Substitutions in a nanobody modelled against the flagellar protein FliT

A tryptophan near the start of a helix, flanked by acidic residues, marked the site examined on the bacterial flagellar protein FliT. All structures and outcomes were computed rather than measured, with the effect of each sequence change inferred from a predicted interface.

Target sequence: MGAPQVIANYESLSALTGQMLEAAKDGEWDQLISIEQQCSELVAAMKLLDAETMLDEAANQLKKQLISKILSEDAEIRKRVQTWMSQLELSMQSNRQEQRLLHAYGA

Starting nanobody sequence: QVQLQESGGGSVQAGGSLTLSCAASGYSNGLNLFGWFRQAPGKENEGVAAILGRRGITTYADSVKGRFTISRDNAKDTVYLRMNSLKPEDTAIYYCASPESLNSPLNYWKYWGQGTQVTVSS

In silico complex, binder last:
Amino acid sequence: MGAPQVIANYESLSALTGQMLEAAKDGEWDQLISIEQQCSELVAAMKLLDAETMLDEAANQLKKQLISKILSEDAEIRKRVQTWMSQLELSMQSNRQEQRLLHAYGA
Amino acid sequence: QVQLQESGGGSVQAGGSLTLSCAASGYSNGLNLFGWFRQAPGKENEGVAAILGRRGITTYADSVKGRFTISRDNAKDTVYLRMNSLKPEDTAIYYCASPESLNSPLNYWKYWGQGTQVTVSS
């Protein structure tokens, strides 16, 4: 099973990437990392199938559309994660400031 | 039980390089975030670098950007801190740390190693 499975894998990756973006928007970082693991497993499986599968014109266009959406969402995810990591780094600069920040947010 | 063990510290001349390692063990599900901290004599702990997830998203303190690189070997549960262009101001005990959860409300950096000494001579 070749071309339909290639497209189904890209559709699955697109769905997972959308879920990662929602987790990033919600600040659910543990959930984001769990979904990233699923993406990595799917990408590993896709490498073997995609390299050996010929796609017709319609399937190639759909694959390109899915890849474009995935890359756009990945860029937004990366931006949000980087913003959070920068805030984390600032809190790592001072335990006293970190404690005040965590207290202020009800943590 | 979760354990973190640093290694690779030592003495080096200013301008030199060292690589620190942090080996993690005792996890049922692995850890998702590692941080390196340092404490110079008479100073408070300060964060140096952190690395998140399999993609290895990193952040660095301004004082070490461009000189230090944090990386992770997911297969070995080991995190590295490559330190180049070392300065006497980098002299400190270096610690690796990890939270239990990325969204922990209190005592965020729960697990700590014992530390490894880095001494940079002028």

Residues were numbered sequentially along each chain, without an antibody numbering scheme. In the starting model, the binder's CDR3 loop met target Trp29 and Asp30 and extended to Trp84, Leu88 and Met92. CDR2 lay across target Ile33, Glu36, Val81 and Met85, while the framework reached Glu89, Met92 and Arg96. Each mutant was made from the running best, initially the starting design, and compared with it.

The first mutant carried N103V in CDR3. Binder Asn103 had hydrogen-bonded to the backbone of target Gly27, Trp29 and Asp30 and rested against Trp29. The prediction was a regression from the running best, and the substitution was dropped. Valine made no stable target contact, and binder Tyr108 lost target Leu88. A valine side chain cannot form hydrogen bonds, which probably left this stretch of target backbone without a partner.

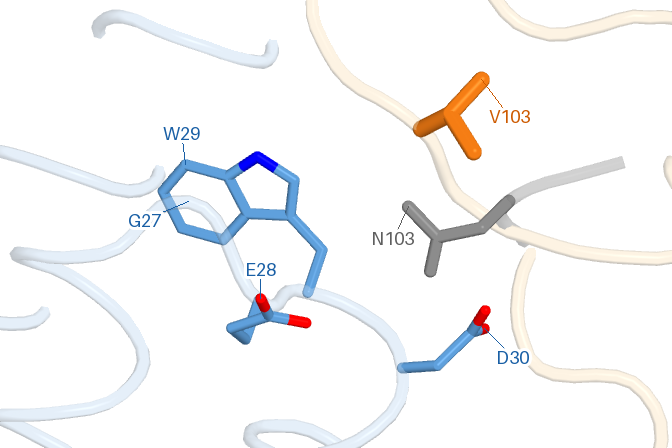
N103V, with the old side chain in gray, the new one in orange and target Gly27, Glu28, Trp29 and Asp30 in blue. Throughout, dashed lines are the polar contacts of just the one model drawn; the discussion ignores those that don't recur across predictions.

R55Y replaced a CDR2 arginine that formed salt bridges with target Glu36 and Asp74 and a backbone hydrogen bond to Glu36. Against the target, the mutant was predicted to perform on par with the running best, and it was not kept. Tyrosine lay against target Leu32, Ile33, Glu36 and Arg78, while binder Arg54 took up a salt bridge with Glu36. These gains may have offset the lost charge pairs.

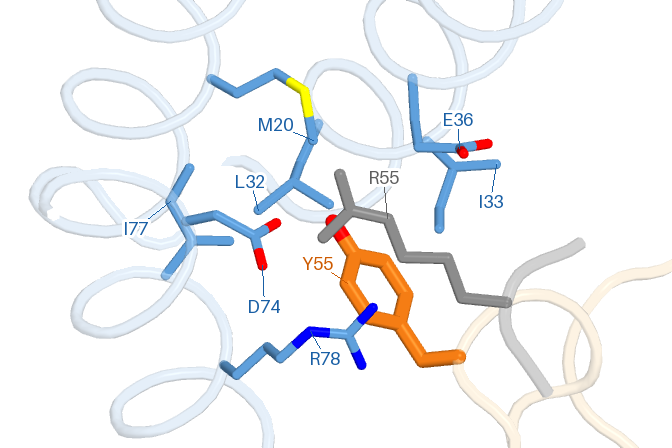
R55Y with nearby target residues, including Leu32, Ile33, Glu36, Asp74 and Arg78.

I51R altered a CDR2 isoleucine that only grazed target Met85. The prediction suggested that this mutant might well bind less tightly than the running best, so isoleucine stayed. Arginine made similarly marginal contact with Met85, but the binder shifted on the target. The local contacts did not explain the result.

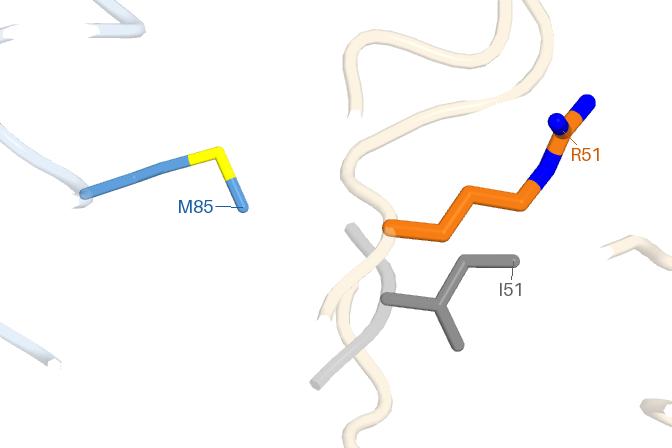
I51R beside target Met85.

The next mutant combined A50I in CDR2 with L102V and P105A in CDR3. Binder Ala50 had brushed target Met85, and Pro105 had no consistent contact. Binder Leu102 had nestled against target Trp29, Asp30 and Trp84, with a backbone hydrogen bond to Asp30. Predicted affinity went down, and the set was discarded. In a shifted pose, Ile50 touched target Met85 and Leu88, and Ala105 also reached Leu88. Val102 kept its hold on Trp29 and Asp30 but lost Trp84, and binder Ser101 lost its hydrogen bond to Asp30. The shorter valine may have contributed, although its effect was not isolated.

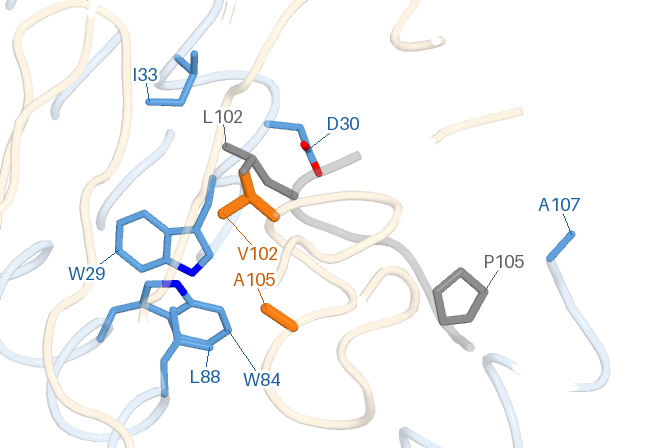
L102V and P105A with target residues including Trp29, Asp30, Ile33, Trp84 and Leu88.

R55L removed the binder arginine that paired with target Glu36 and Asp74. With this substitution applied, binding was predicted to go up, and the mutant became the running best. Leucine contacted target Ile33 and Glu36, binder Arg54 formed a salt bridge with Glu36, and framework Glu44 gained one with target Arg100. An aliphatic side chain plausibly suited the partly nonpolar surface while its neighbour supplied the charge. However, the Arg54 bridge had also appeared with R55Y, so it was unlikely to be the whole explanation.

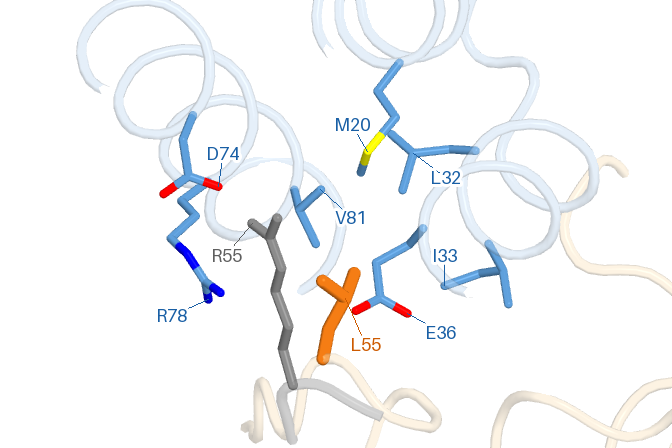
R55L with nearby target residues, including Leu32, Ile33, Glu36, Asp74 and Arg78.

I51W, L106S and Y108F were introduced together. Binder Ile51 had skimmed target Met85, Leu106 had no regular partner, and Tyr108 now lay against the target's own Leu102. The computed result was no change from the running best, and none was retained. Trp51 remained peripheral and Ser106 stayed unengaged, while Phe108 met target Trp84 and Leu88. Elsewhere, binder Leu52 lost target Trp84 and Asn103 regained a bond to target Gly27, so gains and losses may have cancelled.

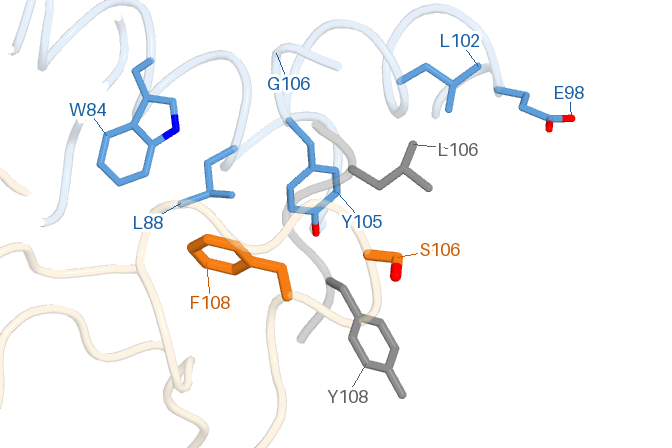
Y108F and L106S with target residues including Trp84, Leu88, Glu98 and Leu102.

Another mutant combined S28T and F34V in CDR1 with L106R in CDR3. None of the original residues touched the target consistently. This mutant was predicted to perform better than the running best, and all three substitutions were carried forward alongside R55L. The new residues also lacked stable target contacts. Binder Asn103 recovered interactions with target Gly27 and Trp29, and Tyr108 returned to target Leu88, although the salt bridge to target Arg100 disappeared. The benefit was presumably indirect and could not be assigned to any one substitution.

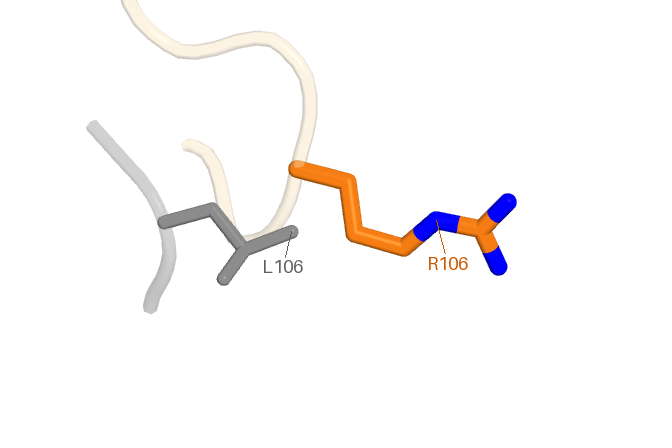
L106R, with the old binder laid onto the new pose and no target residue near enough to draw.

R54S, N103Y and Y108N came next. Binder Arg54 had formed a salt bridge with target Glu36 and a hydrogen bond with Ser40, Asn103 had bonded to the backbone around target Trp29, and Tyr108 had covered target Leu88. As modelled, the mutant might well bind less tightly than the running best, and it was set aside. The pose moved, leaving Ser54 scarcely in reach of Glu36, Tyr103 grazing target Asp30 and Asn108 without a lasting contact. Losing Asn103 was a plausible contributor, given N103V, but every changed position had lost interactions.

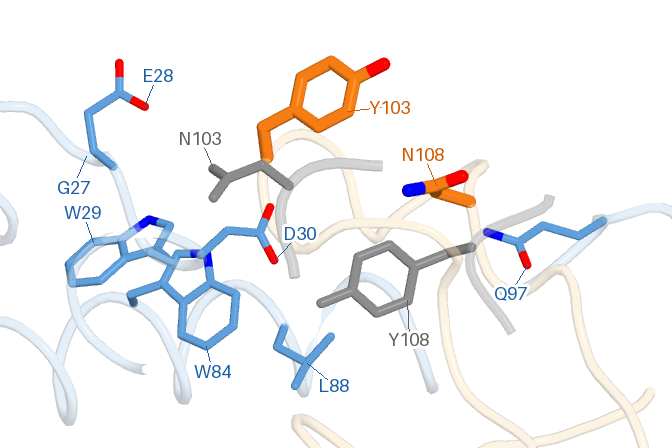
N103Y and Y108N with target residues including Gly27, Trp29, Asp30, Trp84 and Leu88.

I57Q changed a CDR2 isoleucine that lay along target Arg78, Val81 and Gln82. Predicted affinity stayed the same, and isoleucine was retained. Glutamine touched target Val81 and Met85, and binder Leu55 regained target Ile33. The methylene groups of glutamine may have provided enough nonpolar surface to stand in for isoleucine.

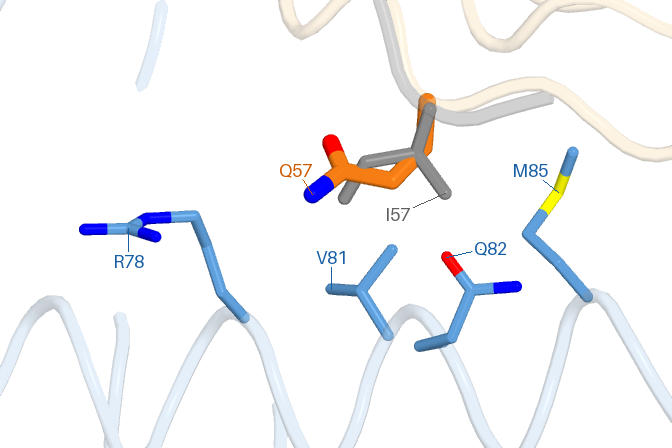
I57Q with target Arg78, Val81, Gln82 and Met85.

L55F enlarged the binder leucine that contacted target Glu36 and made a backbone hydrogen bond to Arg78. With phenylalanine in place, binding was expected to stay flat, so leucine remained. The ring preserved those interactions and added target Met20, Leu32 and Ile33, while binder Ile57 lost Arg78. As with tyrosine, an aromatic ring was accommodated here, but its broader contact brought no predicted advantage.

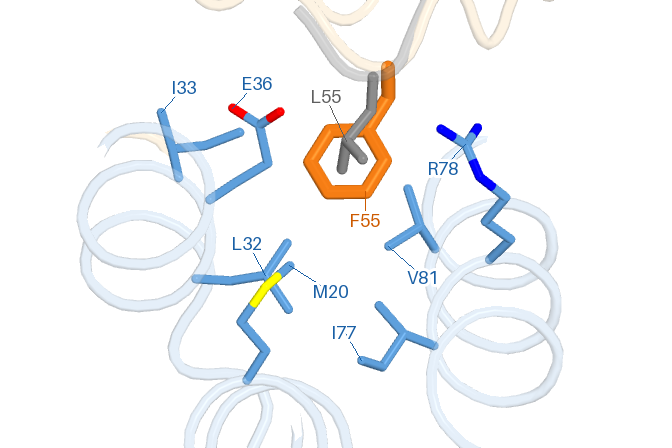
L55F with target residues including Met20, Leu32, Ile33, Glu36 and Arg78.

N103K exchanged the binder asparagine bonded to the backbone of target Gly27, Trp29 and Asp30 for lysine. The computed outcome was a regression from the running best, and asparagine was kept. Lysine made only glancing contact with target Glu28 and Asp30 despite their opposite charge, and a new salt bridge between binder Arg106 and target Glu98 did not make up the difference. The position appeared to depend on the hydrogen-bonding geometry of a short amide, which neither lysine nor valine could reproduce.

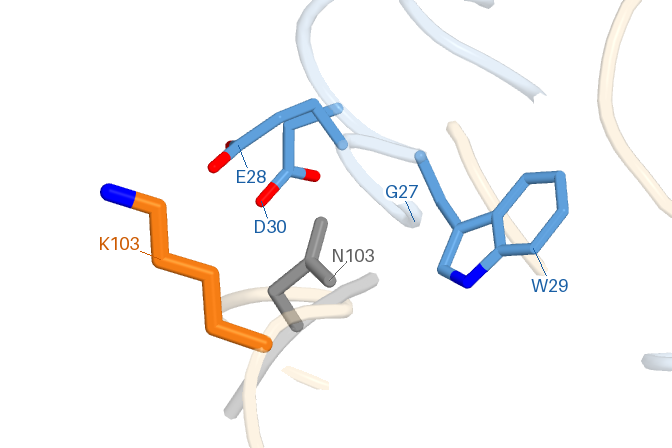
N103K with target Gly27, Glu28, Trp29 and Asp30.

L102Y altered the CDR3 leucine seated among target Trp29, Asp30, Ile33 and Trp84. Against the target, the mutant was predicted to perform worse than the running best and was not adopted. Tyrosine touched the same residues and kept the backbone hydrogen bond to Asp30. However, binder Leu33, Thr59 and Trp109 lost contact with target Met85, Glu89 and Leu88, respectively. The larger side chain may have loosened the fit along that helix.

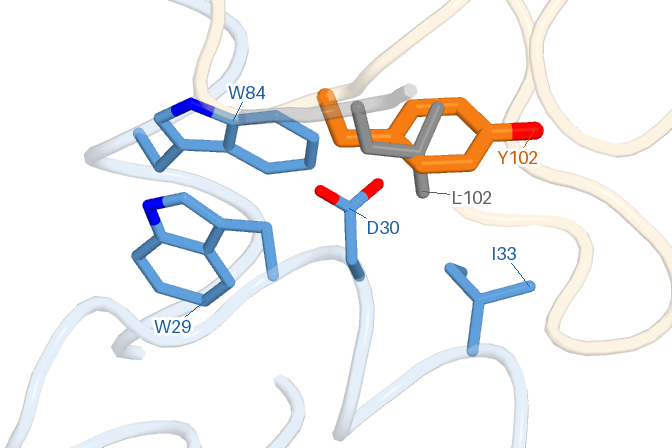
L102Y with target Trp29, Asp30, Ile33 and Trp84.

L102T put a small polar residue in place of the same leucine, between target Trp29, Ile33 and Trp84. Taken alone, it was predicted to leave binding far weaker than in the running best, and it was rejected. Threonine hydrogen-bonded to target Asp30 but lost the nonpolar contacts. The binder moved, and its Asn103 gave up the bond to target Gly27 and its seat against Trp29. New polar contacts apparently could not replace the burial of leucine between the tryptophans.

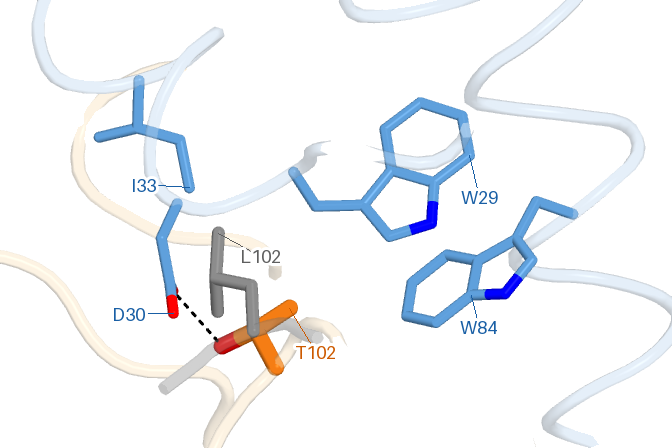
L102T with target Trp29, Asp30, Ile33 and Trp84.

R54W, L102F and Y108T were then combined. Binder Arg54 had engaged target Glu36 and Ser40, Leu102 had occupied the patch around target Trp29 and Trp84, and Tyr108 had touched target Leu88. Predicted affinity fell sharply, and the running best was unchanged. In an altered pose, Trp54 lay against target Leu32, Ile33 and Glu36 without a salt bridge, Phe102 kept the contacts of leucine, and Thr108 disengaged. Binder Asn103 again lost part of its hold on Gly27 and Trp29. Lost charge pairing, added bulk and the uncovered Leu88 could each have contributed.

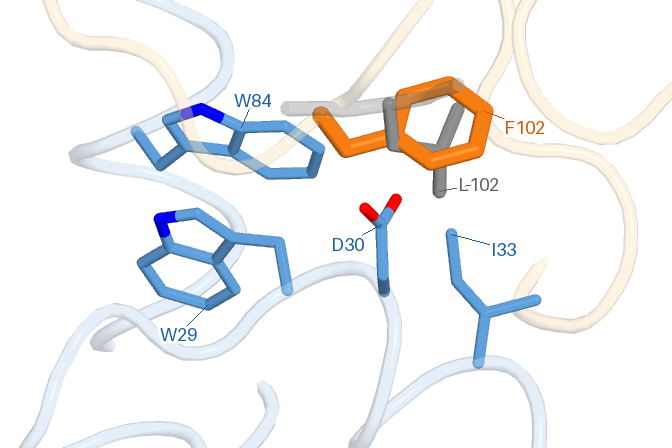
L102F with target Trp29, Asp30, Ile33 and Trp84.

G53I added a side chain at a CDR2 glycine that had no persistent target contact. With this substitution applied, binding was predicted to go up, and the mutant became the running best. Isoleucine did not engage the target either. Adjacent binder Arg54 gained contacts with target Ile33 and Gln37 and lost its bond to Ser40, while Thr59 lost target Glu89. Replacing flexible glycine with a branched residue may have favored a more suitable loop conformation.

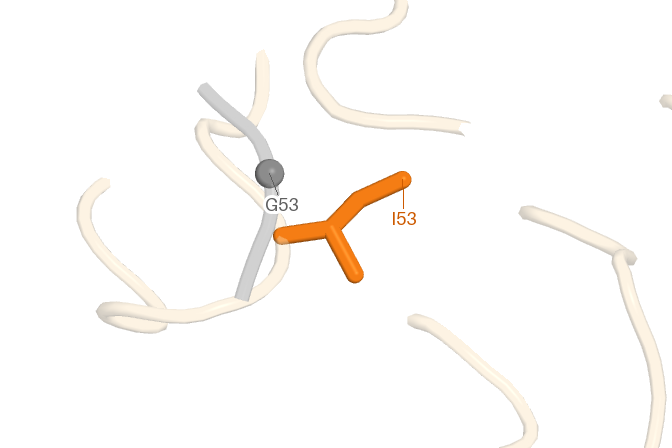
G53I, with no target residue near enough to draw.

G30S changed a CDR1 glycine that likewise had no regular contact with the target. The prediction showed no change from the running best, and glycine was kept. Serine formed no stable contact, consistent with a position that contributed little to the interface.

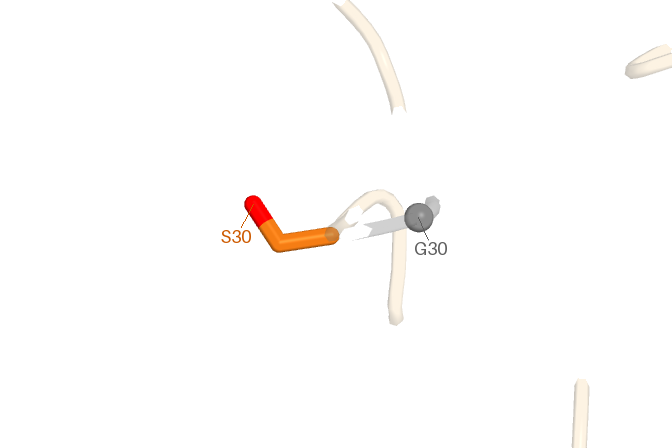
G30S, with the old binder laid onto the new pose and no target residue near enough to draw.

The best design overall carried S28T, F34V, G53I, R55L and L106R. Its predicted binding was far better than that of the starting nanobody, and its interface was modelled with confidence.

Final nanobody sequence: QVQLQESGGGSVQAGGSLTLSCAASGYTNGLNLVGWFRQAPGKENEGVAAILIRLGITTYADSVKGRFTISRDNAKDTVYLRMNSLKPEDTAIYYCASPESLNSPRNYWKYWGQGTQVTVSS

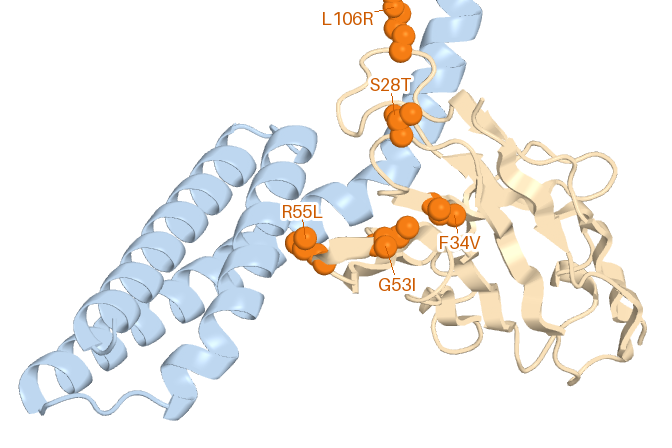
The final complex, with the target in pale blue, the binder in pale orange and side chains that differ from the start as orange spheres.

Against FliT, the predictions favored a binder anchored by CDR3 Leu102 and Asn103. Position 102 called for a medium-sized aliphatic side chain between target Trp29 and Trp84, and position 103 for a short amide able to bond to the backbone of target Gly27, Trp29 and Asp30. In CDR2, they favored leucine over arginine at position 55, with phenylalanine comparable to leucine, beside an Arg54 that paired with target Glu36. Position 57 accepted isoleucine or glutamine against target Val81. Binder Tyr108, Trp109 and Phe37 covered target Leu88 and Met92, and Glu44 paired with target Arg96, although none of these, nor Arg54, was tested alone.

The predictions also favored some changes outside the direct contacts, namely isoleucine at position 53 and the combination of S28T, F34V and L106R. They disfavored replacing Asn103, placing arginine at position 51, and giving position 102 either a bulky tyrosine or, especially, a small polar threonine.